# Changing a minibinder against an Asp23/Gls24 family protein

The target is the Asp23/Gls24 family envelope stress response protein from an Oscillospiraceae bacterium.

Target sequence: MNGYYDNDESVGKVKISSDVIASIAENATMEIEGVDSVSTANIGIKGMLTKAKYKKPVKIEINDEMAKIEISIVVDQKARIPDLANAIQLNIKNAIQNMTGLTVLGVDVIIAGISPTNGKQK

Starting binder sequence: SNLDEIFELEMKIRSPDEEGPKELEIKVFSKNKKKRKEAKKFIKRLIKNVKELKGKASYVYKETEDELVLDIYFKSKEALEKFFKKQ

In silico complex, binder last:
């Protein structure tokens, strides 16, 4: 079941909603220089009538206190993608593990778009 | 803007183990014949760059009606980083 985890003090472990986990991941991602936004939207200027996708930018799968995270981002045009991806993956892993009891098995980073540079357009 | 909408691209970077990112998936969405031709040229260049890593990476390339998909498997994070420097 992928949803909210109610707090249940009698179980002896903290139950955390997937929305809270997603917020942790999003905040950790936005701390990294070069990230423009956490979004699934393709940021193209021309033809912007691409249908809004109703997919959440953070996908979380939890099984037996082990989490897999998928996060979709838009990056700055000058971002160094391998360094950016590595920094995001480490920061998300650390943030979630420190703030929850979950073990993060992996973080997949999707580059959904590149932020347009206004100074590049004529 | 520029001709930034020649083809639509999605890139996924995966970390299959604790050593960091070592898998890269590049998916190009192309139904338009002109855009598809340019997308294939882009993919061919990427494959050439994989081959220049001399066995430090391998790839699987697949075409469907709507998508060109290139999966690259690097032996190390350093190989992935070197690949991106050629961009």
């Amino acid at each position: 079941m992928n949803g909210y985890y109610d707090n249940d003090e009698s179980v002896g472990k903290v139950k955390i909603s997937s929305d809270v986990i997603a917020s942790i991941a999003e905040n950790a991602t936005m701390e990294i220089e070069g990230v423009d936004s956490v979004s699934t939207a393709n940021i193209g200027i021309k033809g912007m009538l691409t249908k809004a996708k109703y997919k959440k930018p953070v996908k979380i799968e939890i099984n037996d206190e082990m989490a897999k995270i998928e996060i979709s981002i838009v990056v700055d045009q000058k971002a160094r993608i391998p360094d950016l991806a590595n920094a995001i993956q480490l920061n998300i892993k650390n943030a979630i593990q420190n703030m929850t009891g979950l073990t993060v098995l992996g973080v997949d980073v999707i580059i959904a778009g590149i932020s347009p540079t206004n100074g590049k357009q004529k | 803007s520029n001709l930034d909408e020649i083809f639509e691209l999605e890139m996924k970077i995966r970390s299959p183990d604790e050593e960091g990112p070592k898998e890269l998936e590049i998916k190009v969405f192309s139904k338009n014949k002109k855009k598809r031709k340019e997308a294939k040229k882009f993919i061919k260049r990427l494959i050439k760059n994989v081959k220049e890593l001399k066995g430090k990476a391998s790839y699987v390339y697949k075409e469907t009606e709507d998508e060109l998909v290139l999966d690259i498997y690097f032996k190390s994070k350093e190989a992935l980083e070197k690949f991106f420097k050629k961009q």

All structures and binding effects here are computed estimates, and it would take experiments to confirm them.

Round 1. M11N and R14K together make a poorer predicted binder than the starting design, which remains the template (the best design so far, on which each round builds). Both positions lie in the binder's first strand. M11 pairs its backbone with target I111 and rests its side chain against target I81 and I111, while R14 lies against target D108. The variant has no reliable bound pose, so its contacts are unknown. A short, polar asparagine is plausibly a poor match for two isoleucines, whereas lysine at least keeps arginine's charge, but the two effects are not separated.

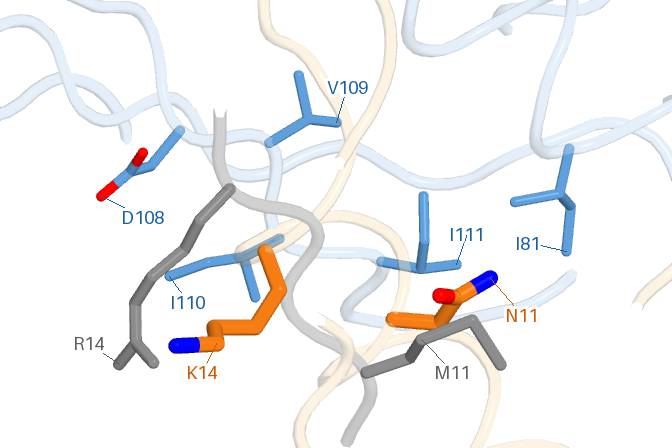
M11N and R14K laid onto the template's pose near target I81, D108 and I111, with old side chains in gray, new ones in orange and target residues in blue. Here and below, any dashes link polar atoms that lie close in one sampled model; the text follows the consensus of the predictions, so the two can differ.

Round 2. E8N alone leaves predicted binding about the same. The glutamate, in the binder loop just before the first strand, hydrogen-bonds to target N42, while the shorter asparagine only grazes target G44. The binder also shifts, losing the contact of its M11 with target I81 and the hydrogen bond from its S15 to target Q89. The contacts do not show why these losses cost so little, and the change is not kept.

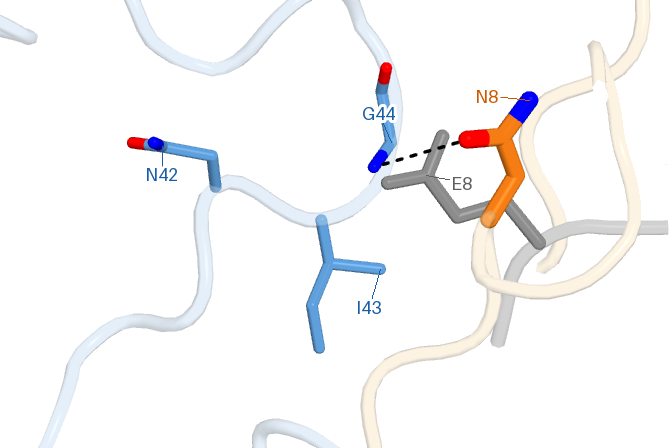
E8N beside target N42, I43 and G44.

Round 3. With I13L and P21D, the design is roughly level with the template in silico. In the first strand, leucine keeps isoleucine's contact with target A85 and its backbone pairing with V109, and adds packing against target I111 and a backbone hydrogen bond to Q89. In the following loop, proline leans on target N86, but aspartate finds no lasting partner. As the pose shifts, binder S15 trades its bond to target Q89 for backbone hydrogen bonds with V107 and D108, and binder M11 leaves target I81. Gains and losses may simply cancel, and the template stays.

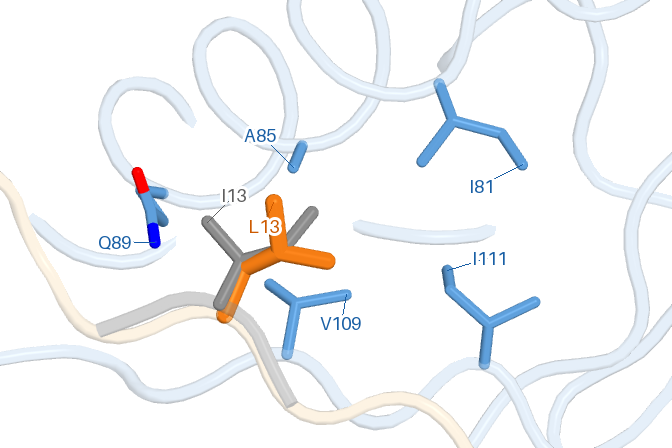
I13L among target I81, A85, Q89, V109 and I111.

Round 4. The combination of S1V, K12W and I13M underperforms in silico. Binder S1 has no steady contact, but K12 forms a salt bridge with target E70 and lies across target I110, and binder I13 sits against target A85. Lysine suits its spot because it offers a hydrocarbon stem to the isoleucine and a positive tip to the glutamate. Tryptophan cannot make that salt bridge, which is one likely cost, though the variant is not placed confidently enough to check. All three changes are dropped.

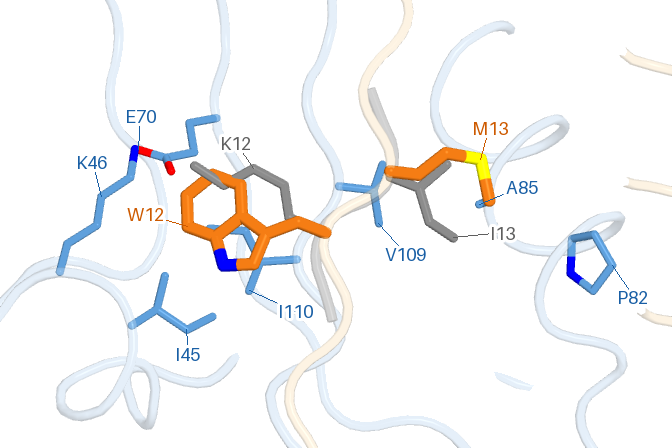
I13M and K12W with target residues including E70, A85, V109 and I110.

Round 5. E10K, R14V and S15Y give a design that is inferior by the score. In the template, strand residues E10 and R14 lie against target I110 and D108 respectively, and loop residue S15 hydrogen-bonds to target Q89. The changes reverse one charge, remove a positive charge beside an aspartate, and put a large ring in place of a small hydrogen-bonding group. Any of these could matter, and with no dependable pose there is no telling which. None is carried forward.

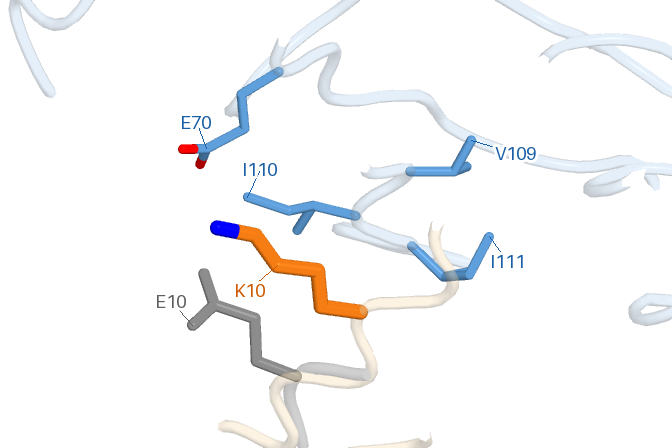
E10K laid onto the template's pose, with target E70, V109, I110 and I111.

Round 6. K77F is a better predicted binder and becomes the template. Lysine 77, in the binder's second helix, only brushes target N86. Phenylalanine settles against both P82 and N86 on the target helix, with some shift in the pose. Since this is a single change, the credit is its own. The likely reason is that a flat aromatic ring covers the nonpolar ring of proline better than a flexible, charged chain does.

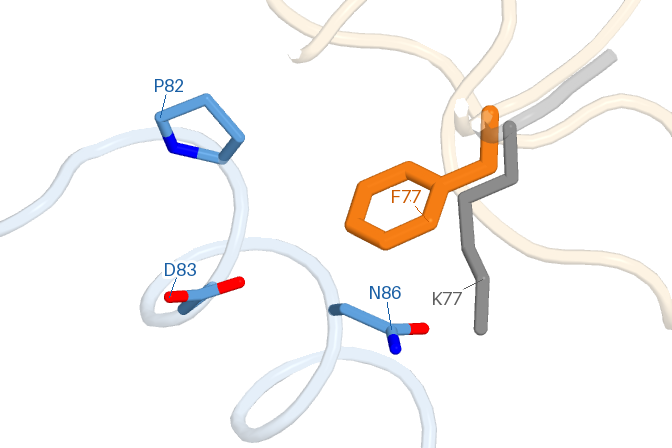
K77F next to target P82, D83 and N86.

Round 7. Adding I13E and D17H produces a far poorer predicted binder, so neither stays. Binder D17 is a loop residue without a regular target contact. Binder I13, however, packs against target A85 and pairs its backbone with target V109. The variant has no convincing pose, but a reasonable inference is that glutamate would have to shed water to occupy this nonpolar spot, with little to compensate its charge.

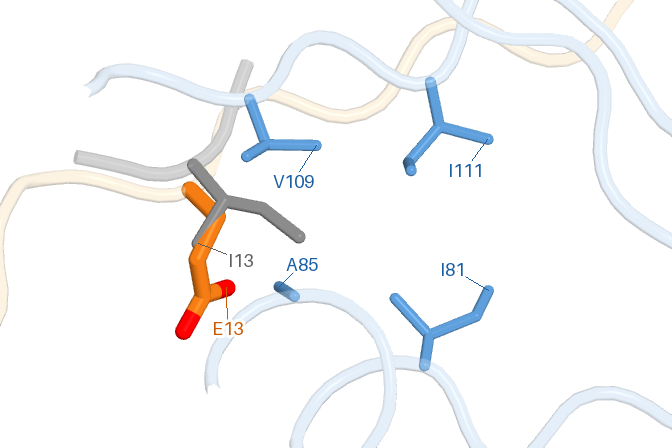
I13E with target I81, A85, V109 and I111.

Round 8. K12L, F77E and L80M together underperform by a wide margin in silico and are discarded. The new contacts cannot be read with confidence, but the old ones suggest two problems. Leucine at 12 cannot keep lysine's salt bridge to target E70, and glutamate at 77 puts a charge where the ring covers target P82 and N86. Binder L80 also touches P82 from the second helix. Methionine looks like a milder replacement there, although its own effect is unknown.

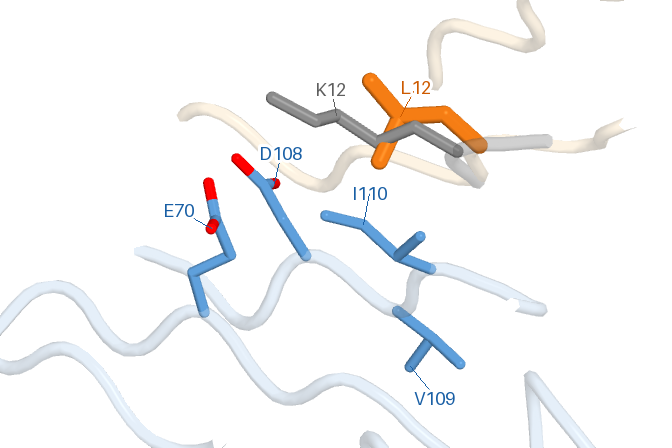
K12L near target E70, D108, V109 and I110.

Round 9. The pair E8K and L9M is far inferior by the score, and the template holds. Binder E8 now makes only glancing contact with target I43 and G44, and L9, in the first strand, just reaches I43. Such light contacts do not explain so large a drop, and the variant offers no trustworthy pose. The charge reversal or a disturbance of the binder's own fold might be responsible.

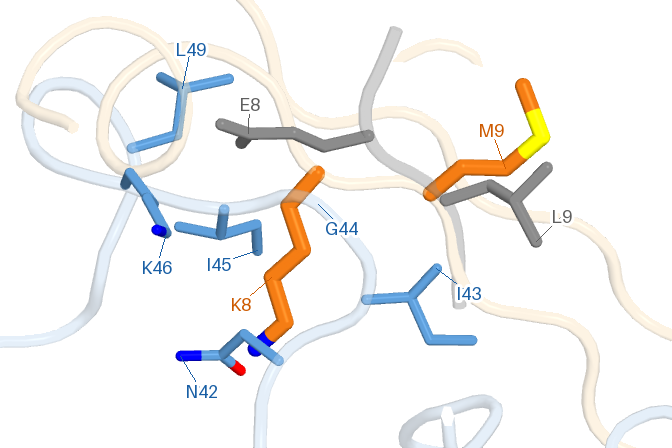
E8K and L9M laid onto the template's pose, near target N42, I43, G44 and I45.

Round 10. M11G with R14S makes a much poorer predicted binder, and the pair is set aside. In the template, M11 covers target I81 and I111, and R14 has a salt bridge to target D108. Neither side-chain interaction is available to the replacements, and the variant's placement is uncertain. Glycine also tends to loosen a strand, so it may undermine the backbone pairing with target I111. This round alone cannot divide the blame.

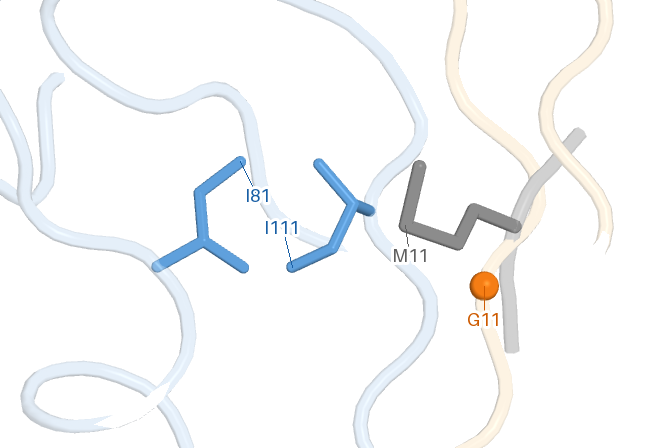
M11G beside target I81 and I111.

Round 11. I13L with R14S outperforms the template in silico, and both changes are carried forward. Leucine retains the contact with target A85 and the backbone pairing with V109, while adding packing against target I81 and I111 and a backbone hydrogen bond to Q89. Serine replaces arginine's salt bridge to target D108 with a hydrogen bond. Leucine's shape seems to fit this nonpolar patch well, though neither change is tested alone. Since serine is acceptable here, M11G becomes the likelier cause of the loss in round 10.

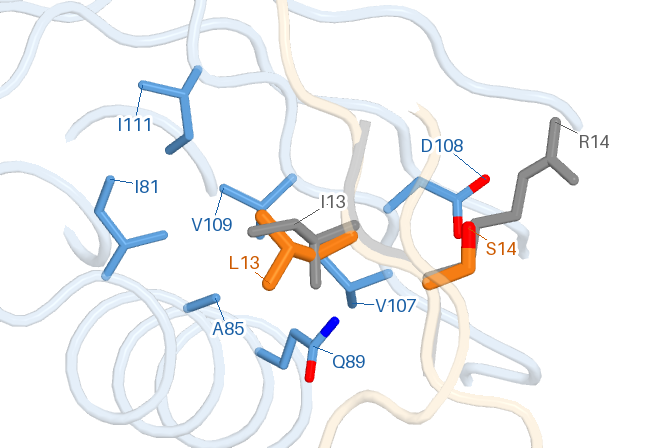
I13L and R14S with target I81, A85, Q89, D108, V109 and I111.

Round 12. E8N, N49Q and E65L are together superior by the score, giving a new template. Where glutamate 8 only skims target N42 and G44, asparagine packs against target I45. Binder positions 49, in the first helix, and 65, in a loop, have no steady target contact before or after. The new I45 contact is the visible difference, but E8N is neutral on the earlier template in round 2, so the gain may depend on the new background or on the other two changes.

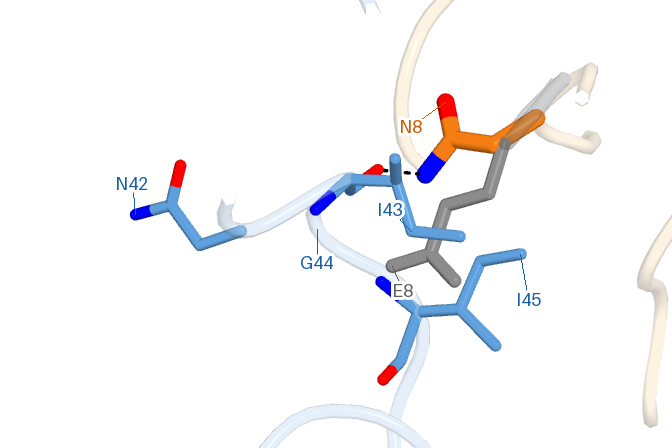
E8N alongside target N42, I43, G44 and I45.

Round 13. N8Y plus F84L underperforms heavily in silico and is not kept. Binder N8 rests on target I45, and F84, in the second helix, covers target I81 and P82. No reliable pose emerges for the variant. Leucine is still hydrophobic but may be too small to cover what the ring does, and tyrosine may be too bulky for the loop site. Either or both could account for the result.

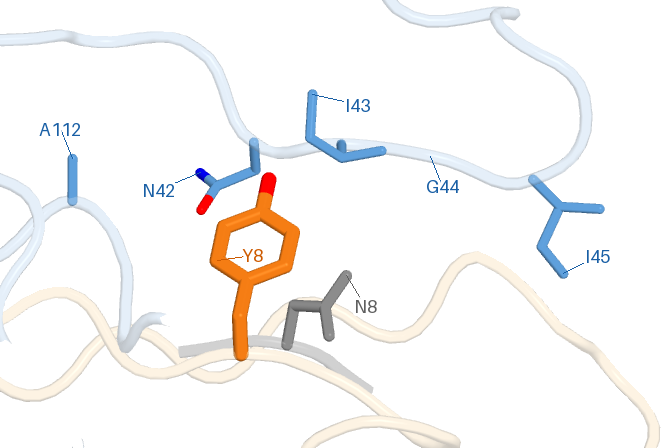
N8Y with target N42, I43, G44, I45 and A112.

Round 14. D4N and E81K yield a better predicted binder, which takes over as the template. Glutamate 81, in the binder's second helix, touches target P82 but holds its negative charge close to target D83. Lysine keeps the P82 contact and removes that clash of like charges. No new salt bridge appears, so relief of repulsion is the simplest reading. Binder loop position 4 has no steady contact in either form, though a contribution from D4N cannot be excluded.

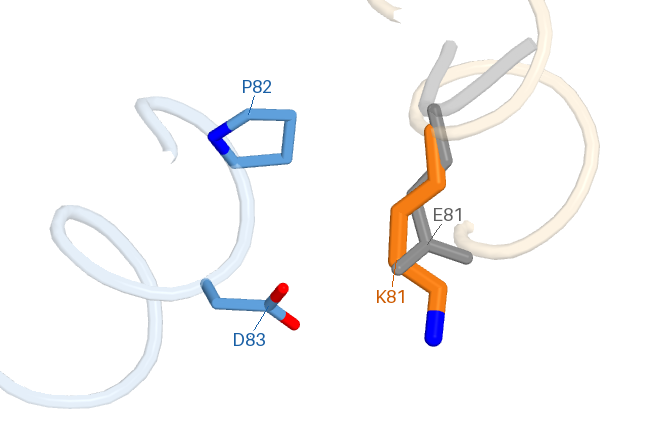
E81K next to target P82 and D83.

Round 15. With L3F, M11L and S15T, the design is inferior by the score, so the template is unchanged. Binder loop position 3 has no lasting target contact either way. Leucine 11 keeps methionine's packing and backbone pairing with target I111. Threonine 15 only grazes target Q89, where serine makes a hydrogen bond, perhaps because the added methyl group turns the hydroxyl away. Binder K12 gains a salt bridge to target D108, which evidently does not make up the difference.

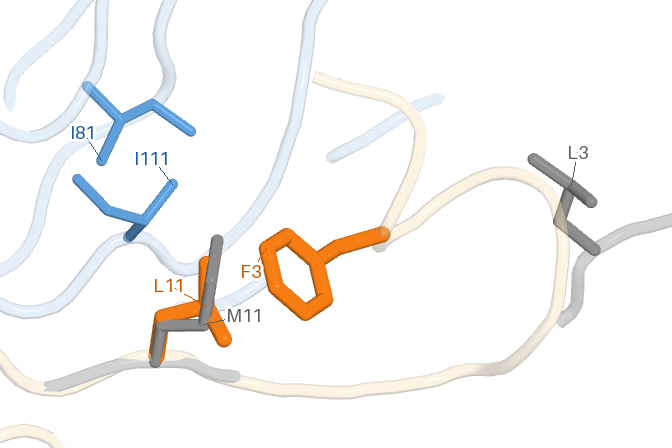
M11L and L3F, shown with target I81 and I111.

Round 16. M11L paired with K31A is a poorer predicted binder and is also dropped. Binder loop position 31 makes no steady target contact as lysine or alanine. Leucine 11 again keeps both interactions with target I111, yet the hydrogen bond from binder S15 to target Q89 disappears even though the serine is untouched. One possibility is that branched leucine seats the strand a little differently from flexible methionine, with an effect several residues along.

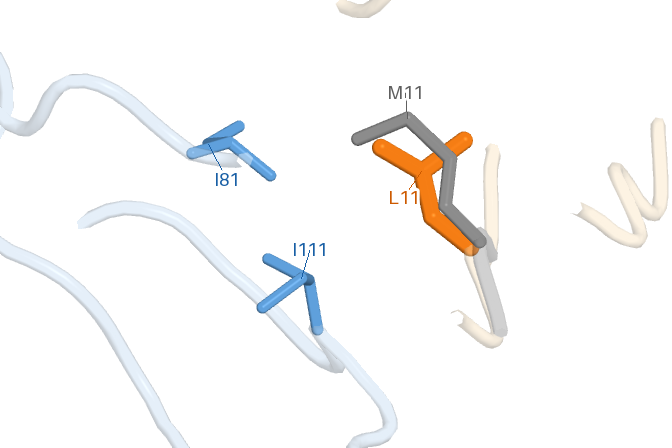
M11L near target I81 and I111.

Round 17. M11L and S15T as a pair are far inferior by the score, and neither is adopted. The contacts repeat those of round 15: binder L11 holds on to target I111, T15 loses serine's hydrogen bond to target Q89, and K12 gains a salt bridge to target D108. The only sequence difference from that round is the absence of L3F, at a position with no steady contact, so the contacts do not explain why this loss is larger.

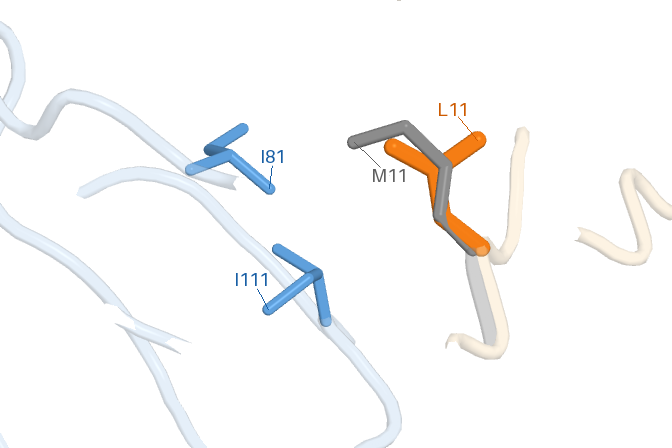
M11L with target I81 and I111 drawn.

Round 18. M11L with S58A strongly underperforms in silico, leaving the template in place. Position 58, in the binder's third strand, has no regular target contact before or after. Once more L11 keeps the interactions with target I111, binder K12 gains the bridge to target D108, and binder S15 loses its bond to target Q89. Every M11L variant loses that bond and is predicted to bind less well, which points toward the leucine, although it is never tested alone.

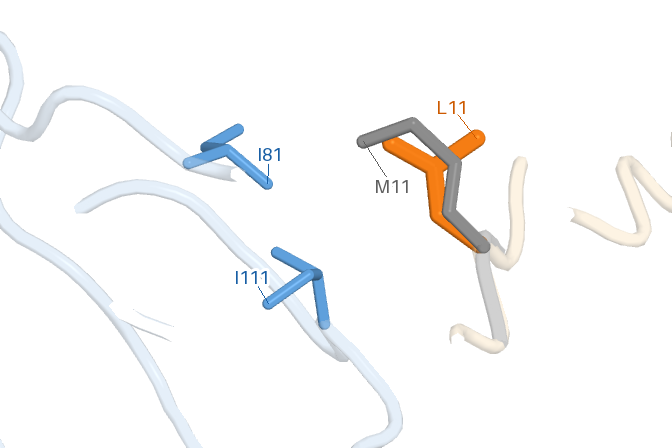
M11L in close-up with target I81 and I111.

The best design overall is the template from round 14, which carries D4N, E8N, I13L, R14S, N49Q, E65L, K77F and E81K. It is a far better predicted binder than the starting design, and its interface is modelled with confidence.

Final binder sequence: SNLNEIFNLEMKLSSPDEEGPKELEIKVFSKNKKKRKEAKKFIKRLIKQVKELKGKASYVYKETLDELVLDIYFKSFEALKKFFKKQ

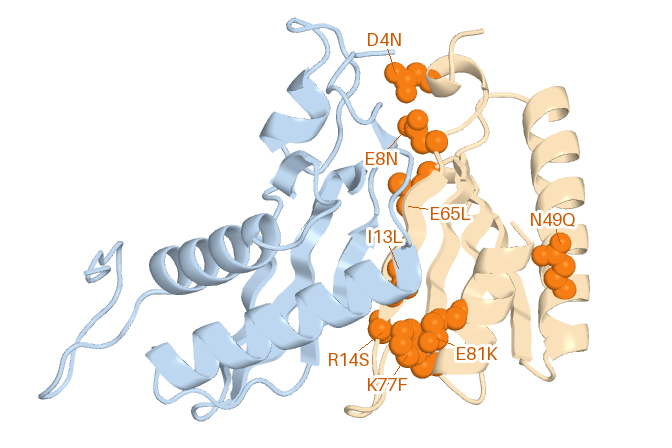
The whole final complex, with the target in pale blue, the binder in pale orange and the side chains that differ from the start as orange spheres.

For this target, the predictions favor a binder strand that pairs its backbone with target V109 and I111, through binder positions 13 and 11. Those two side chains should be nonpolar, with methionine at 11 against target I111 and leucine at 13 against target I81 and A85. On the strand's other face, lysine at 12 serves both target E70 and I110, and serine at 14 is enough to engage target D108. In the following loop of the final model, binder S15 hydrogen-bonds to target Q89, E18 forms a salt bridge with target K93, and P21 rests on target N86.

The predictions also favor a helix that covers target P82 using binder positions 77, 80, 81 and 84. Phenylalanine at 77 has the clearest support, since it is tested alone. The best design surrounds it with leucine at 80, phenylalanine at 84, and lysine at 81 in place of an acidic residue near target D83.

The things to avoid come from combined changes, so they are less certain. Predicted binding falls in designs with asparagine, glycine or even leucine at binder position 11, a hydrophobic replacement for K12, glutamate at 13 or 77, a larger residue at 15, lysine or tyrosine at 8, or leucine in place of the ring at 84.